# Substitutions in a minibinder against a GCN5 family acetyltransferase

The target is a GCN5 family acetyltransferase from Micrococcaceae.

Target sequence: MCPSEPTAPSSPAPLAGRVELLDVTEEILEKLLDVALTDAAADDVTPPLGASAGWNQERISWFRNYHRAAAAGLDGPAAEKSWAVSCGGRLAGSIRLKCTGTEPSGMPALETGLWLGRSFRGRGIGREALKLVSAVASAVGAAVLQAETTAGNTAAQALLRSAGAELAGDGVITPLTARITL

Starting binder sequence: DLMDRDVTARLRALGIEVPDDPSPEYQEIRRRMRDHFRRRLANPDTLAFSSPTADYLYEKLRRYLAEQAAQ

All structures and binding outcomes described here are computed predictions, not experimental measurements.

## Design 1: T53->G

T53->G probably improves binding over the starting design. In the binder's third helix, threonine hydrogen-bonds to the backbone of target T46 and rests against target P47 and P48. Glycine only grazes these prolines, but binder S51 now hydrogen-bonds to the backbone of target D44, and binder P52 meets target V45. Removing the side chain seems to let its neighbors settle closer. This design becomes the current lead.

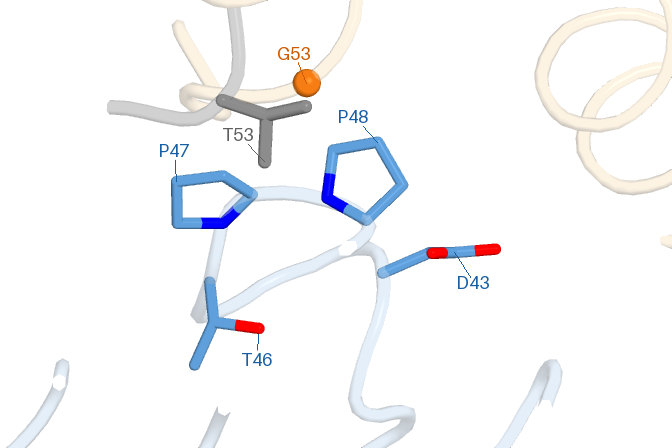
T53->G near target D43, T46, P47 and P48, with the old side chain in gray, the new residue in orange and target residues in blue. Only one of the repeated predictions is pictured each time, with dashes for its possible hydrogen bonds; some don't hold up in repeat predictions, and the text doesn't count them.

## Design 2: Y56->M

The predicted effect of Y56->M on binding is negative. The tyrosine, also in the third helix, lies against target P47 and L49. Methionine contacts target W62 instead, and the contacts just gained by binder S51 and P52 disappear. A flat ring may suit this nonpolar loop better than a flexible chain. The current lead keeps Y56.

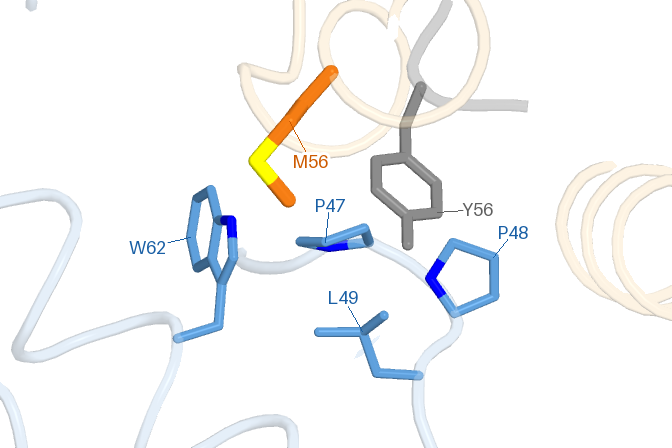
Y56->M near target P47, P48, L49 and W62.

## Design 3: R39->E

Against this target, R39->E is predicted to be strongly unfavorable. Arginine in the binder's second helix forms a salt bridge with target D43 and touches target A53, although target R59 carries a like charge nearby. The variant cannot be placed reliably on the target, plausibly because glutamate turns attraction to D43 into repulsion. R39 stays.

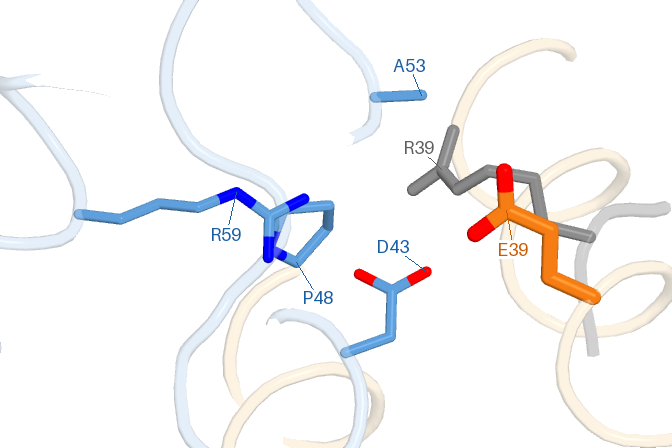
R39->E with target D43, P48, A53 and R59.

## Design 4: Y56->F

In terms of predicted binding, the Y56->F variant is essentially unchanged. Phenylalanine preserves the contacts with target P47 and L49 and also reaches P48. Together with the methionine result, this suggests that the ring matters and the hydroxyl is dispensable. With no clear gain, the current lead retains tyrosine.

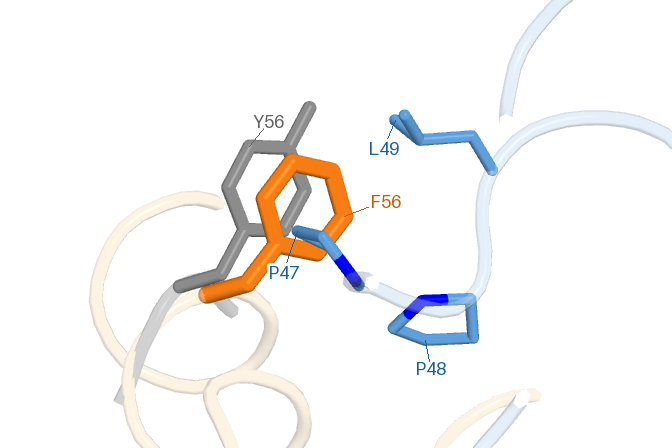
Y56->F beside target P47, P48 and L49.

## Design 5: H36->Y

For the H36->Y variant, the computed strength of binding grows greatly. In the current lead, this second-helix histidine leans on target D43, whereas tyrosine spans both D43 and P48. The larger ring presumably covers more surface, outweighing the loss of the hydrogen bond from binder S51 to target D44. Y36 is carried forward.

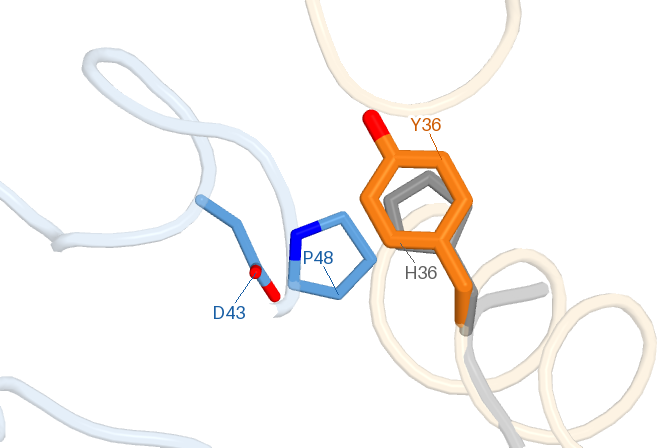
H36->Y beside target D43 and P48.

## Design 6: D6->V and R32->I

Compared with the current lead, D6->V and R32->I together produce tighter predicted binding. In the first helix, valine touches target I173 as aspartate does, and is chemically a better match for that nonpolar residue. In the second helix, arginine and isoleucine alike only brush target P48. Binder R10 gains a hydrogen bond to the backbone of target I173, and binder S51 recovers its bond to target D44. Neither substitution can be credited alone, and both are carried forward.

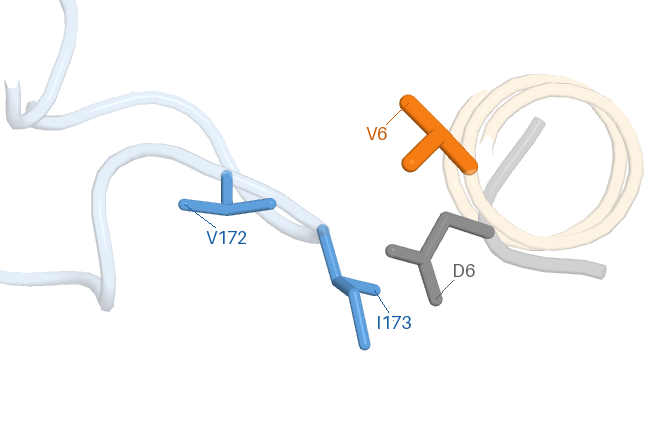
D6->V beside target V172 and I173.

## Design 7: L57->A

L57->A probably impairs binding. The third-helix leucine rests on target P48, while alanine appears too short to hold any contact. Elsewhere, binder R10 trades its hydrogen bonds to the backbone of target V172 and I173 for a salt bridge with target E148. L57 stays.

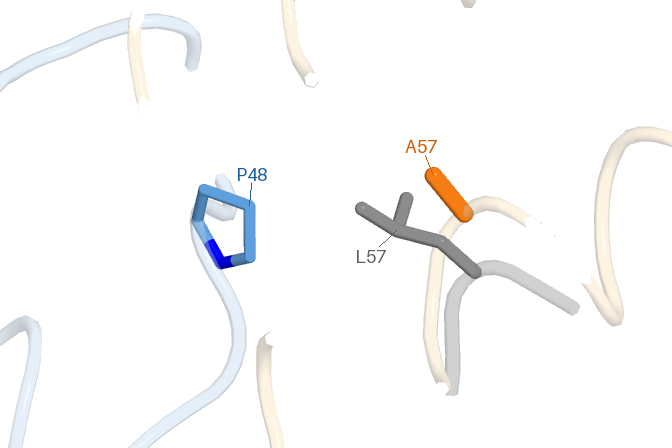
L57->A with target P48.

## Design 8: R10->L and Y36->A

The modelled effect of R10->L with Y36->A is strongly negative, and no reliable bound arrangement emerges. Leucine's side chain cannot make arginine's hydrogen bonds to target V172 and I173, and alanine lacks the ring that covers target D43 and P48. Either loss, or both, could be responsible. Neither substitution is kept.

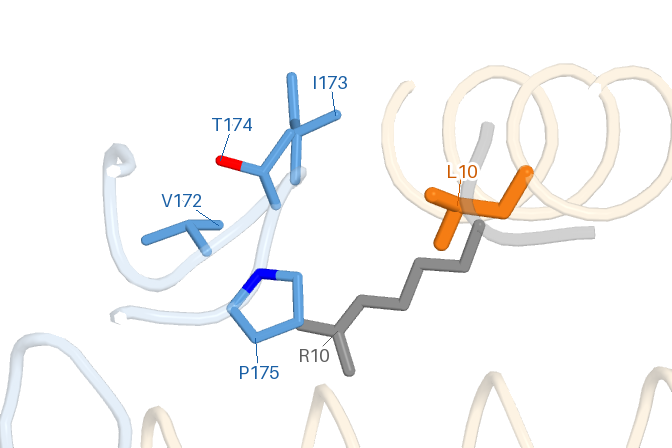
R10->L, with the variant laid onto the earlier design's pose, near target V172, I173, T174 and P175.

## Design 9: I32->Y and S50->K

Pairing I32->Y with S50->K is computed to be highly unfavorable. Binder position 32 remains peripheral, skimming target G50 instead of P48. In the binder's loop, lysine gains a salt bridge with target E111, but gives up serine's side-chain hydrogen bonds to the backbone of target T112 and E148 and brings positive charge near target R96. That exchange may be costly, though the pair does not isolate it. The current lead stands.

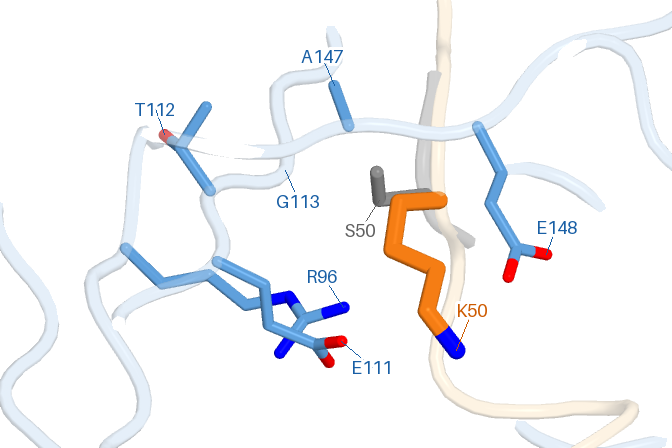
S50->K among target R96, E111, T112, G113, A147 and E148.

## Design 10: R40->H

As far as predicted binding goes, the R40->H variant is impaired. The second-helix arginine hydrogen-bonds to the backbone of target D43 and forms a salt bridge with D44. Histidine, shorter and mostly uncharged, touches target T150 instead. Leaving the acidic pair likely explains the decline, and R40 stays.

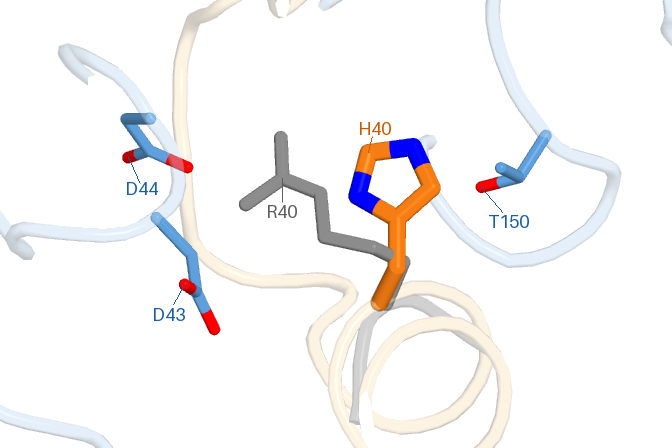
R40->H with target D43, D44 and T150.

## Design 11: L57->M

For the L57->M variant, the expected strength of binding shrinks. Both side chains contact target P48, so that contact alone does not explain the result. Binder R10 loses its hold on target V172, I173 and P175, which may reflect a wider shift in fit. Leucine is retained.

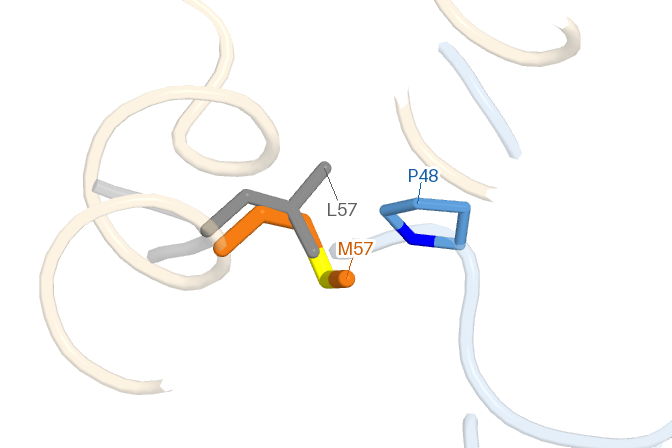
L57->M with target P48.

## Design 12: L57->P

Relative to the current lead, L57->P produces looser predicted binding. Proline keeps only a trace of leucine's contact with target P48 and, lacking a backbone amide hydrogen, may disturb the third helix. Binder R10 again loses its hydrogen bonds to target V172 and I173. The substitution is dropped.

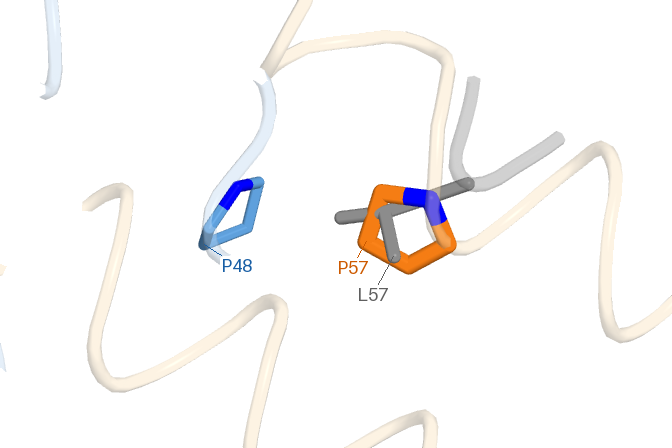
L57->P with target P48.

## Design 13: R39->L and Y56->I

R39->L with Y56->I probably impairs binding severely, and the complex cannot be modelled with confidence. Leucine cannot form the salt bridge to target D43, and isoleucine removes the ring that lies against target P47 and L49. Earlier single substitutions suggest that both features matter, but their shares here are unknown. Neither change is kept.

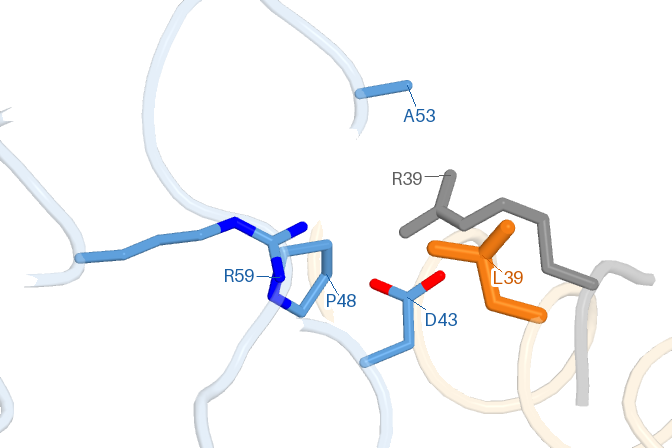
R39->L with target D43, P48, A53 and R59.

## Design 14: G53->I

The computed effect of G53->I on binding is sharply negative. Isoleucine makes more direct contact than glycine, pressing against target V45, T46 and P47. However, binder Y36 and R40 lose their packing against target D43, and binder R39 leaves target A53. As with threonine, a branched side chain here seems to keep other binder residues from seating well. G53 stays.

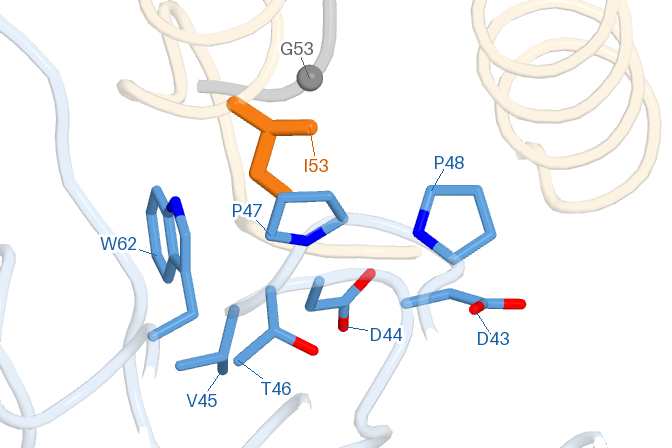
G53->I among target D43, D44, V45, T46, P47, P48 and W62.

## Design 15: L41->P and L57->Q

For this target, L41->P with L57->Q is predicted to be very unfavorable. Binder L41 lies against target T150 and V172, whereas proline merely grazes target D44 and may distort the second helix. Glutamine keeps the contact with target P48 and adds a hydrogen bond to its backbone. Proline is a natural suspect, but every single replacement of binder L57 also fares worse, so the cause remains open. Neither is adopted.

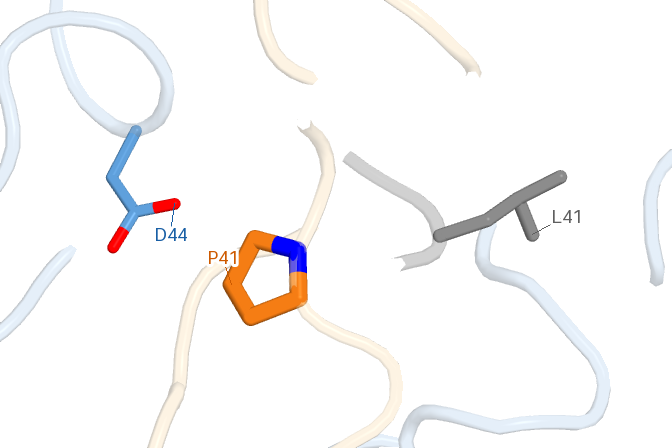
L41->P, with the old binder laid onto the new pose, near target D44.

## The resulting binder

Design 6 is the best overall. It carries D6->V, R32->I, H36->Y and T53->G, has a confidently modelled interface, and is predicted to bind far better than the starting design.

Final binder sequence: DLMDRVVTARLRALGIEVPDDPSPEYQEIRRIMRDYFRRRLANPDTLAFSSPGADYLYEKLRRYLAEQAAQ

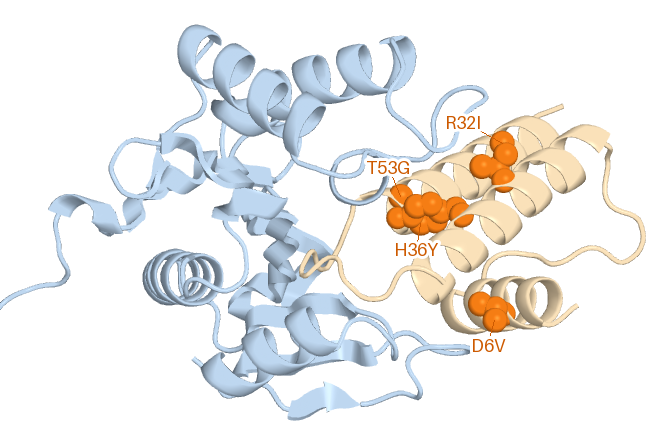
The whole final complex, with the target in pale blue, the binder in pale orange and side chains that differ from the start as orange spheres.

## What the target wants from a binder

The predicted interface centers on the binder's loop. Binder L47 and F49 sit against a largely nonpolar surface that includes target L114, L116, L159 and L160, while the backbones of binder F49 and S50 pair with target L114 and E148. The case for hydrophobic side chains at binder positions 47 and 49 rests on contacts alone, since neither is varied. A small hydrogen-bonding residue appears to suit position 50.

Near target D43 and D44, the predictions favor arginines at binder positions 39 and 40 and tyrosine at 36. Along target P47, P48 and L49, they favor an aromatic ring at binder position 56, leucine at 57 and glycine at 53. Around target V172 and I173, binder V6 and L41 supply nonpolar contact and binder R10 supplies hydrogen bonds, although these three are tested only in paired substitutions.

The predictions argue against negative charge at binder position 39, branched bulk at 53, loss of the ring at 56 and proline in the contacting helices. They favor side chains that leave the surrounding contacts intact, even when another choice touches more of the target itself.